# Reading a nanobody interface on alkyl hydroperoxide reductase subunit F

A tyrosine on one of the target's helices offers a binder both an aromatic ring to lean on and a hydroxyl to hydrogen-bond with. Around it lie hydrophobic side chains, polar helix residues and a stretch of loop. The target is an alkyl hydroperoxide reductase F subunit domain protein from Gammaproteobacteria, and the binder is a nanobody with three binding loops, CDR1 to CDR3.

Target sequence: MLDQNIKTQLKAYLERLESPIELVAALDESDKAAQIKELVTEIAELSDKVTARFDGNNTRRPSFGVAKAGEQPRVFFAGLPMGHEFTSLILALLQVSGYAPKVSDEVLKPD

Starting nanobody: QVQLVESGGGLVQAGGSLRLSCAASGLTSSIGSMAWFRRAPGKEREFVAAINFILGFTYYADSVKGRFTISRDHAKNTVSLQMNSLRPEDTAVYYCAAARGESAIIPTGDEDFDYWGQGTRVTVSA

Predicted starting complex, target first:
């Protein structure tokens, strides 16, 4: 699902994780659920601090949550967070782990 | 009009250093990443280095990792490429590029960048 450029950069972002995290999927039998399963599995393969579990109890299916290891999920995605949403996923992974990105990395603004 | 203006190119002997700069002006959209590409004689333009402004992530092509450093001056809309331990195979026209948006993922294909500079020539002699 993730191309090599995205994997390389995501792996580098995951080196900033401050604590182990879990991706906790609540899946049904839909095609979207299969894509979510593939995504969370691929992310877990990029870092030994990331574990995928498929025993999520969210009534919204398919979905997955992001949790610090041993805790309940705090952030949920009810679909496949690709495209513009992928930045939100990266931020959730880092923030849930305890990494607190600071404001100062702003884009260049229009004149 | 959006302008990216490179400077700092020139002739240098192998083992030497150069610092390239790229100044951005006239922006009409938010820019989330800036990058350096290069085109060597007889070759296609290739990715060199980039910086993502959202999380400050830097990314380098394997051929330049450890020798080149990209940095930015947030207050001046300027990025720089410090090139150390230069080799003859680094000879190329170096282009500054900018990508719109607020993605945390830096694109590495030249088709993914919206604005381009004119290029600055770097020649590394043996």
């Amino acid at each position: 699902m993730l191309d090599q450029n995205i994997k390389t950069q995501l792996k580098a972002y995951l080196e900033r994780l401050e604590s182990p995290i879990e991706l906790v999927a609540a899946l049904d039998e839909s095609d979207k659920a299969a894509q979510i399963k593939e995504l969370v599995t691929e992310i877990a393969e990029l870092s030994d601090k990331v574990t995928a579990r498929f025993d999520g109890n969210n009534t919204r299916r398919p979905s997955f949550g992001v949790a610090k290891a041993g805790e309940q999920p705090r952030v949920f995605f009810a679909g496949l967070p690709m495209g513009h949403e992928f930045t939100s996923l990266i931020l959730a992974l880092l923030q849930v782990s305890g990494y607190a990105p600071k404001v100062s990395d702003e884009v260049l603004k229009p004149d | 009009q959006v302008q990216l203006v490179e400077s700092g190119g020139g002739l240098v002997q192998a083992g030497g250093s150069l610092r390239l700069s790229c100044a951005a002006s006239g922006l009409t959209s938010s820019i989330g990443s800036m990058a350096w590409f290069r085109r060597a004689p007889g070759k296609e333009r290739e990715f060199v280095a980039a910086i993502n402004f959202i999380l400050g992530f830097t990314y380098y092509a394997d051929s330049v990792k450890g020798r080149f450093t990209i940095s930015r001056d947030h207050a001046k809309n300027t990025v720089s490429l410090q090139m150390n331990s230069l080799r003859p195979e680094d000879t190329a026209v170096y282009y500054c590029a900018a990508a719109r948006g607020e993605s945390a993922i830096i694109p590495t294909g030249d088709e993914d960048f919206d604005y381009w500079g004119q290029g600055t020539r770097v020649t590394v002699s043996a």

All structures and outcomes are computed rather than measured, with each effect judged by comparing predicted interfaces. Numbering runs sequentially along each chain and follows no antibody scheme. Each variant is compared with its parent, the best design so far.

At the start, CDR1 lies along the target's C-terminal tail. CDR2 reaches from that tail to the helix bearing the tyrosine, Y13, while CDR3 meets both that helix and the one carrying target F86, T87 and I90.

## 1. I54L and A99E

With I54L in CDR2 and A99E in CDR3, predicted affinity rises sharply, and this variant becomes the parent.

Neither side chain does much directly. Binder I54 only grazes target V107, and its leucine replacement only grazes T87 and K102. Position 99 has no lasting contact before or after. The gains appear elsewhere: binder Y59 now hydrogen-bonds to target N5 and rests against Q9, and binder A104 reaches target I90. The edits may help the loops settle against the helices, but neither can be credited alone.

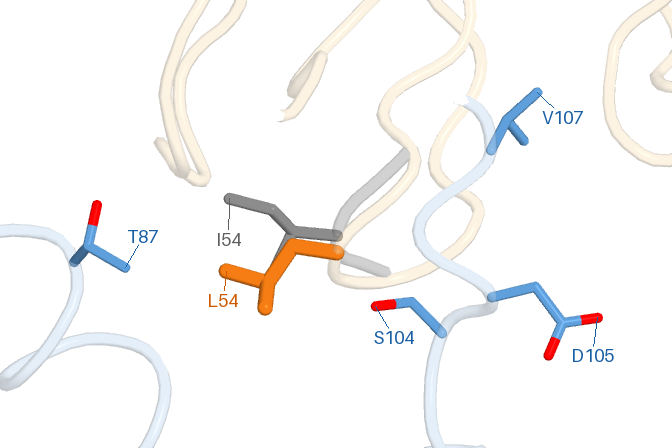
Binder edit I54L near target T87, S104, D105 and V107, with the old side chain gray, the new one orange and target residues blue. Dashes in these pictures mark polar contacts in a single prediction; some don't hold up in repeat predictions, and the text doesn't count them.

## 2. T28F and L54S

Combining T28F in CDR1 with L54S in CDR2 is expected to reduce affinity greatly, so the parent stays.

In the parent, binder T28 brushes target P110, and L54 is similarly peripheral. The variant cannot be placed reliably on the target, leaving no new contacts to read. One edit adds a large ring and the other removes hydrophobic bulk, but such light original contacts do not explain the loss.

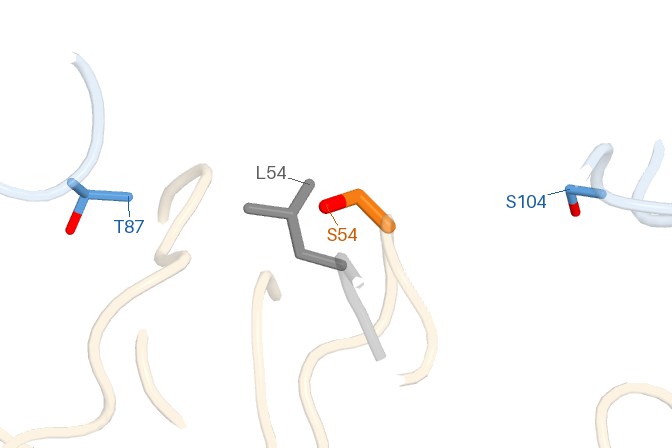
Binder edit L54S beside target T87 and S104.

## 3. I31E and I105H

The variant carrying I31E in CDR1 and I105H in CDR3 underperforms badly in silico and is set aside.

Both isoleucines have hydrophobic partners in the parent. Binder I31 lies against target L108, while I105 fits among target I6, Q9, F86 and I90, where the helices meet. The variant has no dependable pose. A charged glutamate and a polar histidine ring plausibly suit these largely nonpolar surfaces poorly, though their effects cannot be separated.

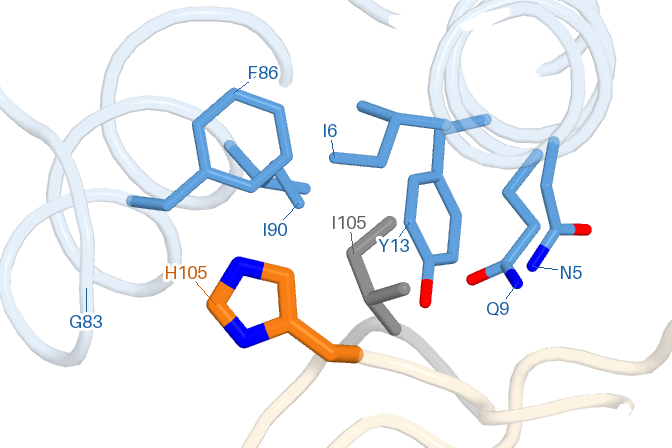
Binder edit I105H among target I6, Q9, F86 and I90.

## 4. L55Y and I106L

Predicted affinity falls with L55Y in CDR2 and I106L in CDR3, and neither edit is kept.

Binder L55 nestles against target Y13, L91 and P101 and has a backbone hydrogen bond with R16. Here tyrosine retains only the L91 contact. At binder position 106, leucine preserves the backbone hydrogen bond with target Q9 but loses the one with N5. Both loops give something up, so either edit could be responsible.

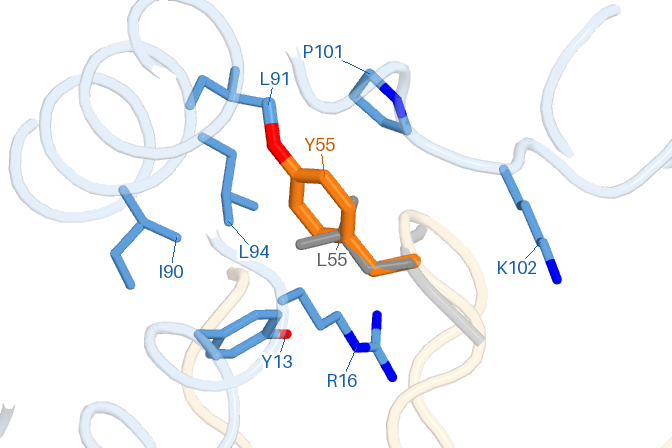
Binder edit L55Y with target Y13, R16, L91 and P101.

## 5. F53W

On its own, F53W in CDR2 underperforms the parent in silico and is dropped.

Binder F53 leans on target V107, whereas tryptophan finds no steady partner. The nanobody also shifts, and binder L55 loses its backbone hydrogen bond with target R16. The larger ring may be hard to accommodate in the parent's orientation. Extra hydrophobic surface is of little use if it cannot meet the target.

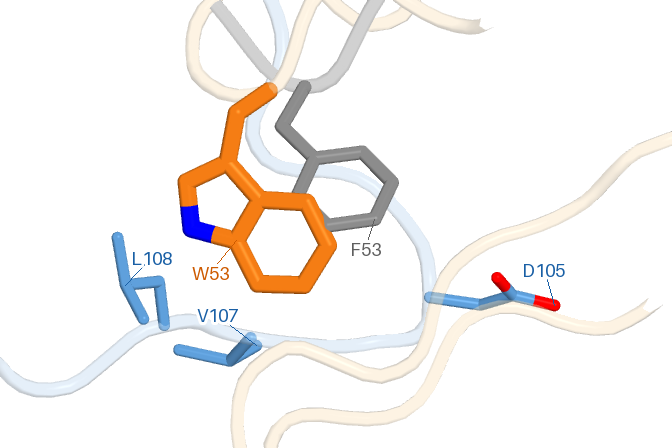
Binder edit F53W near target D105, V107 and L108.

## 6. S30M and I105W

Pairing S30M in CDR1 with I105W in CDR3 makes predicted affinity fall steeply. The parent is retained.

Binder S30 only skims target L108, K109 and P110, whereas I105 occupies the hollow formed by target I6, Q9, F86 and I90. No trustworthy pose emerges for the variant. Tryptophan is hydrophobic but may simply be too large for that hollow, although the methionine could also contribute.

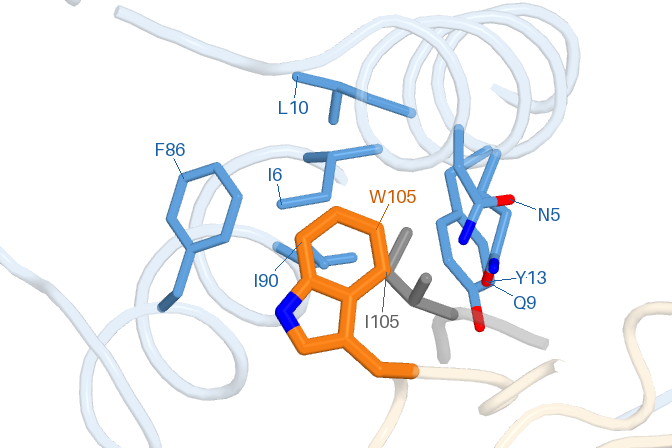
Binder edit I105W amid target I6, Q9, L10, F86 and I90.

## 7. Y59N and I106R

Together, Y59N in CDR2 and I106R in CDR3 are expected to reduce affinity severely, and both are discarded.

In the parent, both positions engage target N5 and Q9. Binder Y59 hydrogen-bonds to the former and lies against the latter, while I106 makes backbone hydrogen bonds with them. The variant's placement is uncertain. Asparagine lacks tyrosine's reach and arginine adds a long, charged chain, so the pair may unsettle the same stretch of helix from different sides.

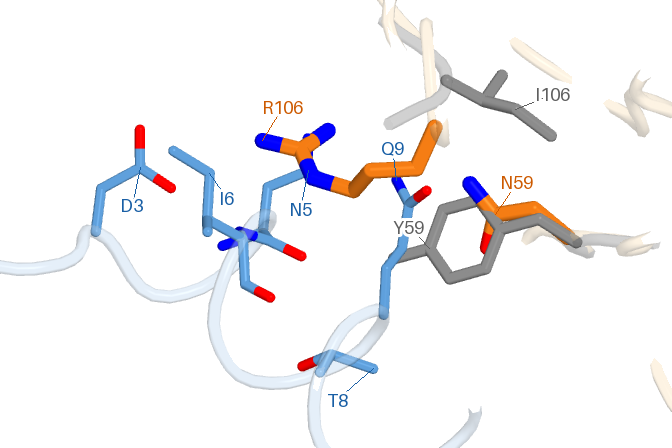
Binder edits I106R and Y59N, laid onto the parent's pose, near target D3, N5, T8 and Q9.

## 8. L54S and F57P

The CDR2 edits L54S and F57P leave predicted affinity about level, so the parent stands.

Serine gives up the faint contacts of binder L54. Proline at 57 touches target Y13 and R16, where phenylalanine touches A12 and Y13. As the pose moves, binder Y59 gains packing against target N5, and binder L55 parts from target P101. These exchanges may roughly cancel. Since L54S is tolerated here, suspicion for variant 2 moves toward T28F or that particular combination.

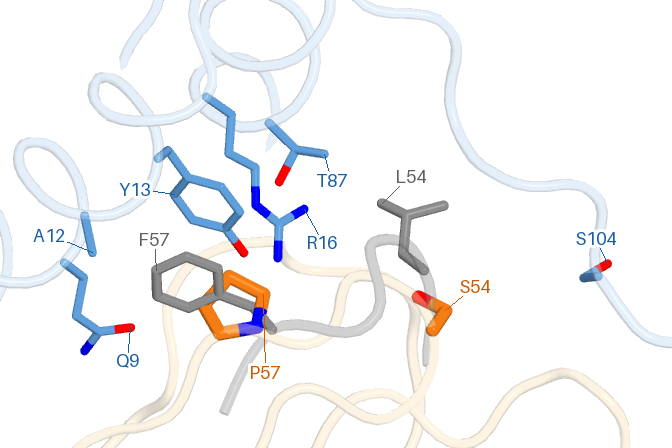
Binder edits F57P and L54S with target A12, Y13, R16 and T87.

## 9. I106T

The single CDR3 edit I106T performs much like the parent in silico and is not carried forward.

Threonine preserves the backbone hydrogen bonds with target N5 and Q9. Elsewhere, binder Y59 trades its hydrogen bond to target N5 for bonds to Q9 and Y13, and binder L55 loses its bond with target R16. Threonine is more polar than isoleucine, but both branch at the beta carbon, which restricts backbone conformation. Shape may therefore matter more here than hydrophobicity.

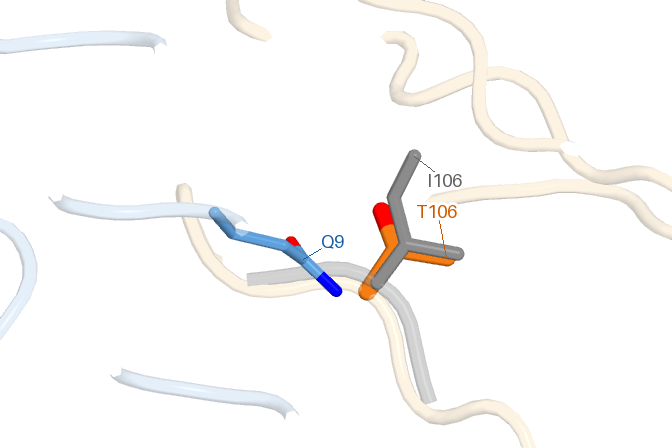
Binder edit I106T beside target Q9.

## 10. F53K

F53K in CDR2 is expected to enhance affinity, and this variant becomes the parent.

Lysine gives up phenylalanine's contact with target V107 and forms no steady replacement, but neighboring binder N52 gains a hydrogen bond to target Y13. A flexible side chain may let CDR2 settle in a way that phenylalanine and tryptophan do not. Its positive charge could also suit the nearby acidic target residues D105 and E106, although no salt bridge is seen.

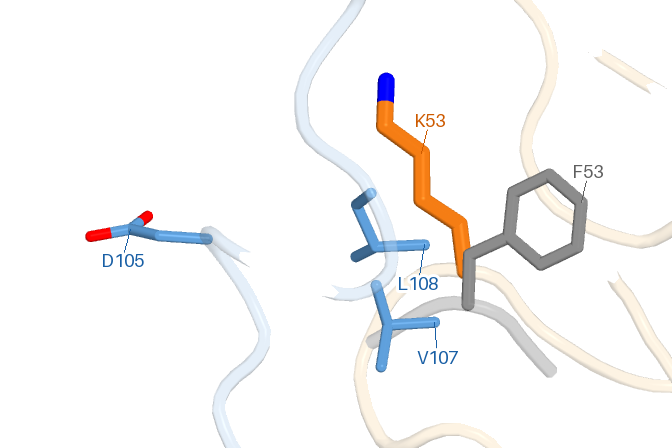
Binder edit F53K near target D105, V107 and L108.

## 11. F57Y and I106F

With F57Y in CDR2 and I106F in CDR3, predicted affinity falls far below that of the parent, which stays.

Binder F57 covers target Q9, A12 and Y13 in the parent, and I106 has a backbone hydrogen bond with Q9. The variant yields no convincing arrangement on the target. F57Y adds only a hydroxyl, whereas I106F swaps a beta-branched side chain for a bulky ring. The latter is the larger chemical change, but this pair cannot isolate it.

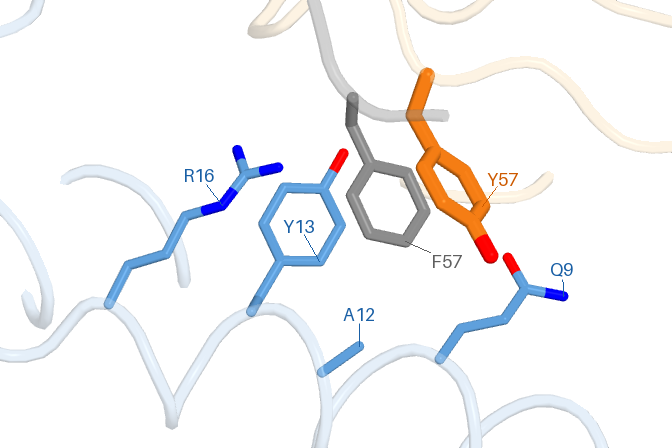
Binder edit F57Y with target Q9, A12, Y13 and R16.

## 12. S29A and I105T

S29A in CDR1 and I105T in CDR3 give a variant that underperforms by a wide margin in silico and is not kept.

Binder position 29 has no regular partner in either form. At 105, threonine still touches target I6 and F86 but no longer reaches Q9 or I90. That loss is the likelier cause: threonine keeps the branching, yet it is shorter and brings a hydroxyl into a mostly nonpolar hollow. An exchange tolerated at binder position 106 thus appears costly next door.

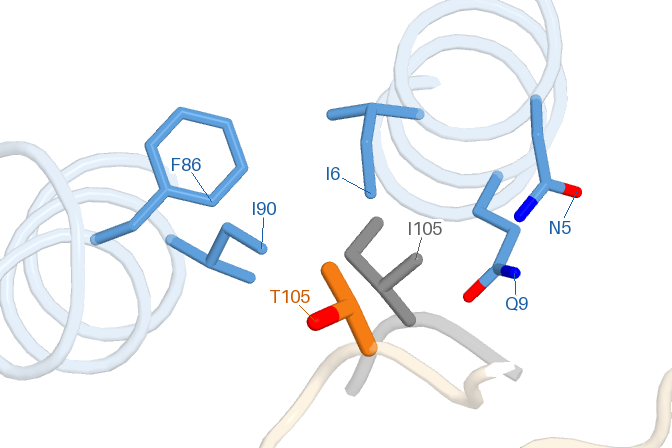
Binder edit I105T among target I6, Q9, F86 and I90.

## 13. L55Y and F57W

The CDR2 pair L55Y and F57W is expected to reduce affinity greatly, leaving the parent in place.

Tyrosine at binder position 55 keeps leucine's partners, target Y13, L91 and P101, and adds L94 and Y99, but the backbone hydrogen bond with R16 disappears. Tryptophan at 57 stays on target A12 and Y13 while exchanging Q9 for R16. Touching more residues does not guarantee a better fit, and these larger rings may crowd the loop around Y13.

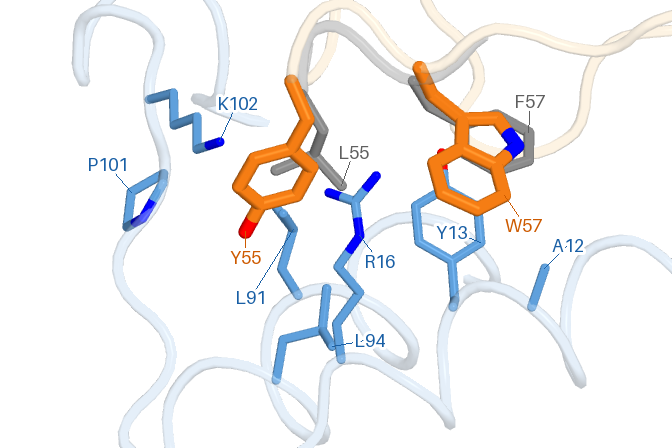
Binder edits L55Y and F57W with target A12, Y13, R16, L91, L94 and P101.

## 14. L55I and I105V

When L55I in CDR2 accompanies I105V in CDR3, predicted affinity falls sharply. Neither edit is adopted.

Isoleucine at binder position 55 keeps target Y13, P101 and the bond with R16, but now lies against R16 and leaves L91. Valine at 105 retains only target F86, losing I6, Q9 and I90. Both edits look conservative, since one moves a branch and the other removes a carbon. Each nonetheless withdraws from hydrophobic surface, and either could account for the result.

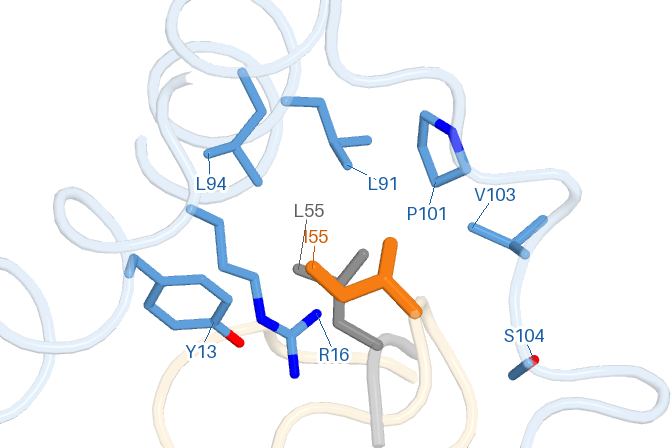
Binder edit L55I near target Y13, R16, L91 and P101.

## 15. I106S

Alone, I106S in CDR3 underperforms severely in silico, so the parent is unchanged.

Binder I106 contributes a backbone hydrogen bond with target Q9, which serine could in principle also make. Yet the variant cannot be docked with confidence. Threonine, tolerated in an earlier parent, differs from serine by the methyl group that makes it beta-branched. Branching may hold this part of CDR3 in shape, an inference consistent with the poor outcomes of the pairs containing leucine, arginine or phenylalanine here.

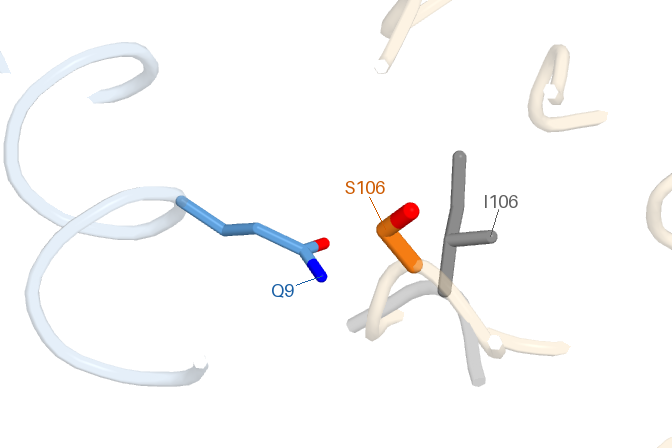
Binder edit I106S, laid onto the parent's pose, beside target Q9.

## 16. F57Y and E102D

The variant with F57Y in CDR2 and E102D in CDR3 outperforms the parent in silico and replaces it.

Tyrosine at binder position 57 covers target Q9, A12 and Y13 just as phenylalanine does, and neither acid at 102 holds a steady contact. The contacts therefore do not explain the gain, and the credit belongs to the pair. The result does show that Y57 can be accommodated, which points further toward I106F as the trouble in variant 11.

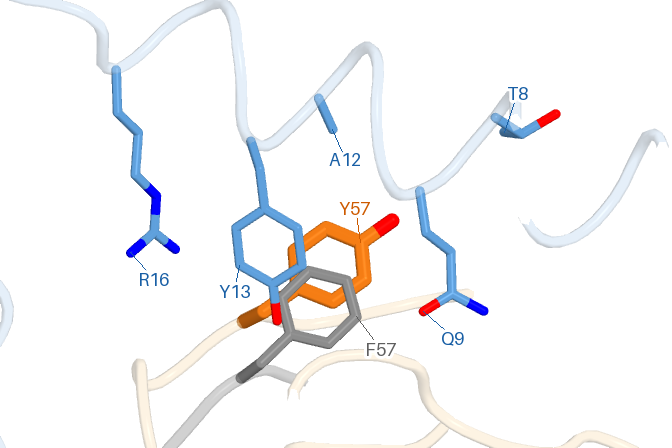
Binder edit F57Y alongside target Q9, A12, Y13 and R16.

## 17. L55I and Y59S

L55I and Y59S, both in CDR2, are expected to reduce affinity by a large amount and are left behind.

Isoleucine at binder position 55 stays with target Y13 and R16 but loses L91, L94 and P101. Serine at 59 gives up tyrosine's hydrogen bond to target N5 and its contact with Q9. The nanobody repositions, so that binder L54 meets target Y13 and binder Y57 leaves it. As in variant 14, L55I loses target L91, suggesting that leucine's more distant branch reaches this patch better.

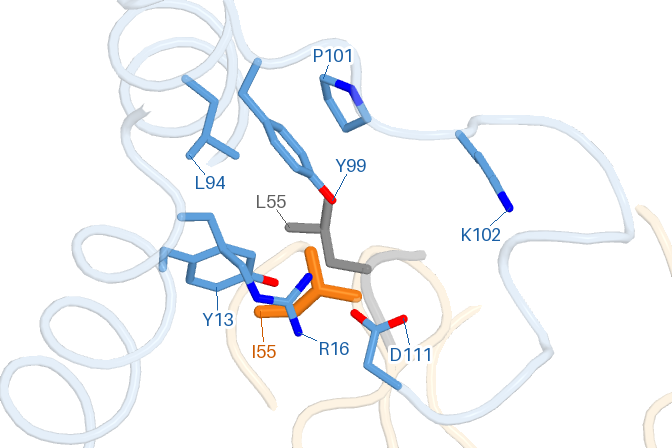
Binder edit L55I with target Y13, R16, L94 and P101.

## 18. S29N and Y59S

Predicted affinity is essentially unchanged by S29N in CDR1 with Y59S in CDR2, and the parent is kept.

Binder position 29 again has no steady contact, and serine at 59 again lets go of target N5 and Q9. Binder N52 loses its hydrogen bond to target Y13, while binder I106 gains a backbone bond with target N5, perhaps in compensation. Y59 thus seems replaceable in this setting, making L55I the likelier source of the loss in variant 17.

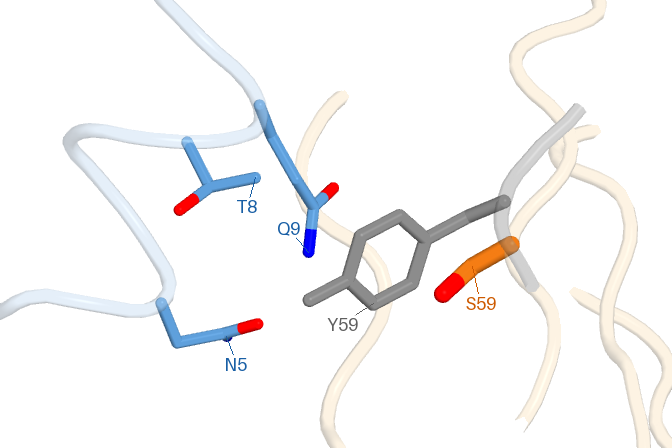
Binder edit Y59S near target N5, T8 and Q9.

## The final design

The best design is variant 16, which carries F53K, I54L, F57Y, A99E and E102D. It far outperforms the starting nanobody in silico, and its interface is predicted with confidence.

Final sequence: QVQLVESGGGLVQAGGSLRLSCAASGLTSSIGSMAWFRRAPGKEREFVAAINKLLGYTYYADSVKGRFTISRDHAKNTVSLQMNSLRPEDTAVYYCAAERGDSAIIPTGDEDFDYWGQGTRVTVSA

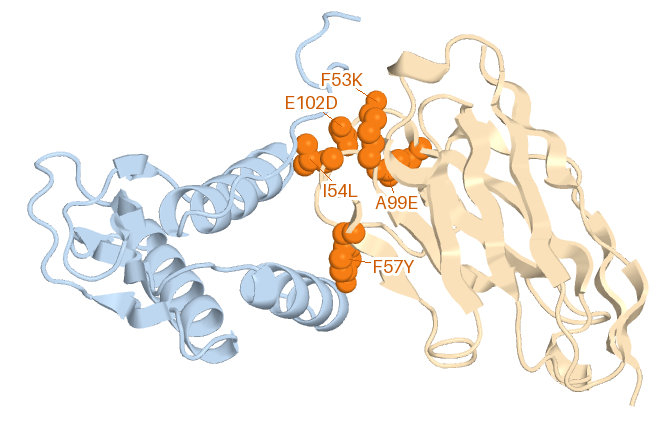
The whole final complex, with the target pale blue, the binder pale orange and side chains that differ from the start as orange spheres.

## What this target wants from a binder

The predictions favor a binder whose CDR2 and CDR3 close around target Y13 and cover the hydrophobic surface beside it. In the final model, binder N52, L55, Y57 and A104 all engage that tyrosine, while binder S103 and A104 hydrogen-bond with target T87. Positions 52, 103 and 104 are never edited, so their preferences remain untested.

Closely fitted aliphatic side chains appear to carry the interface. The predictions favor leucine at binder position 55, against target Y13, L91, L94 and P101, and isoleucine at 105, among target I6, Q9, F86 and I90. Every variant altering either underperforms, although each also carries a second edit. At binder position 106, beta-branched isoleucine or threonine is favored, probably to support the backbone bond with target Q9.

Other binder positions allow more freedom. At 53, lysine is favored over phenylalanine and tryptophan, and in the final model it lies against target E106. Leucine at 54 and tyrosine at 57 each belong to a favorable pair, though serine and proline there are tolerated together. Y59 makes plausible contacts but can yield to serine in at least one setting.

The predictions argue against large rings at binder positions 53 and 55, a shifted branch at 55, anything smaller, bulkier or more polar at 105, and loss of beta-branching at 106.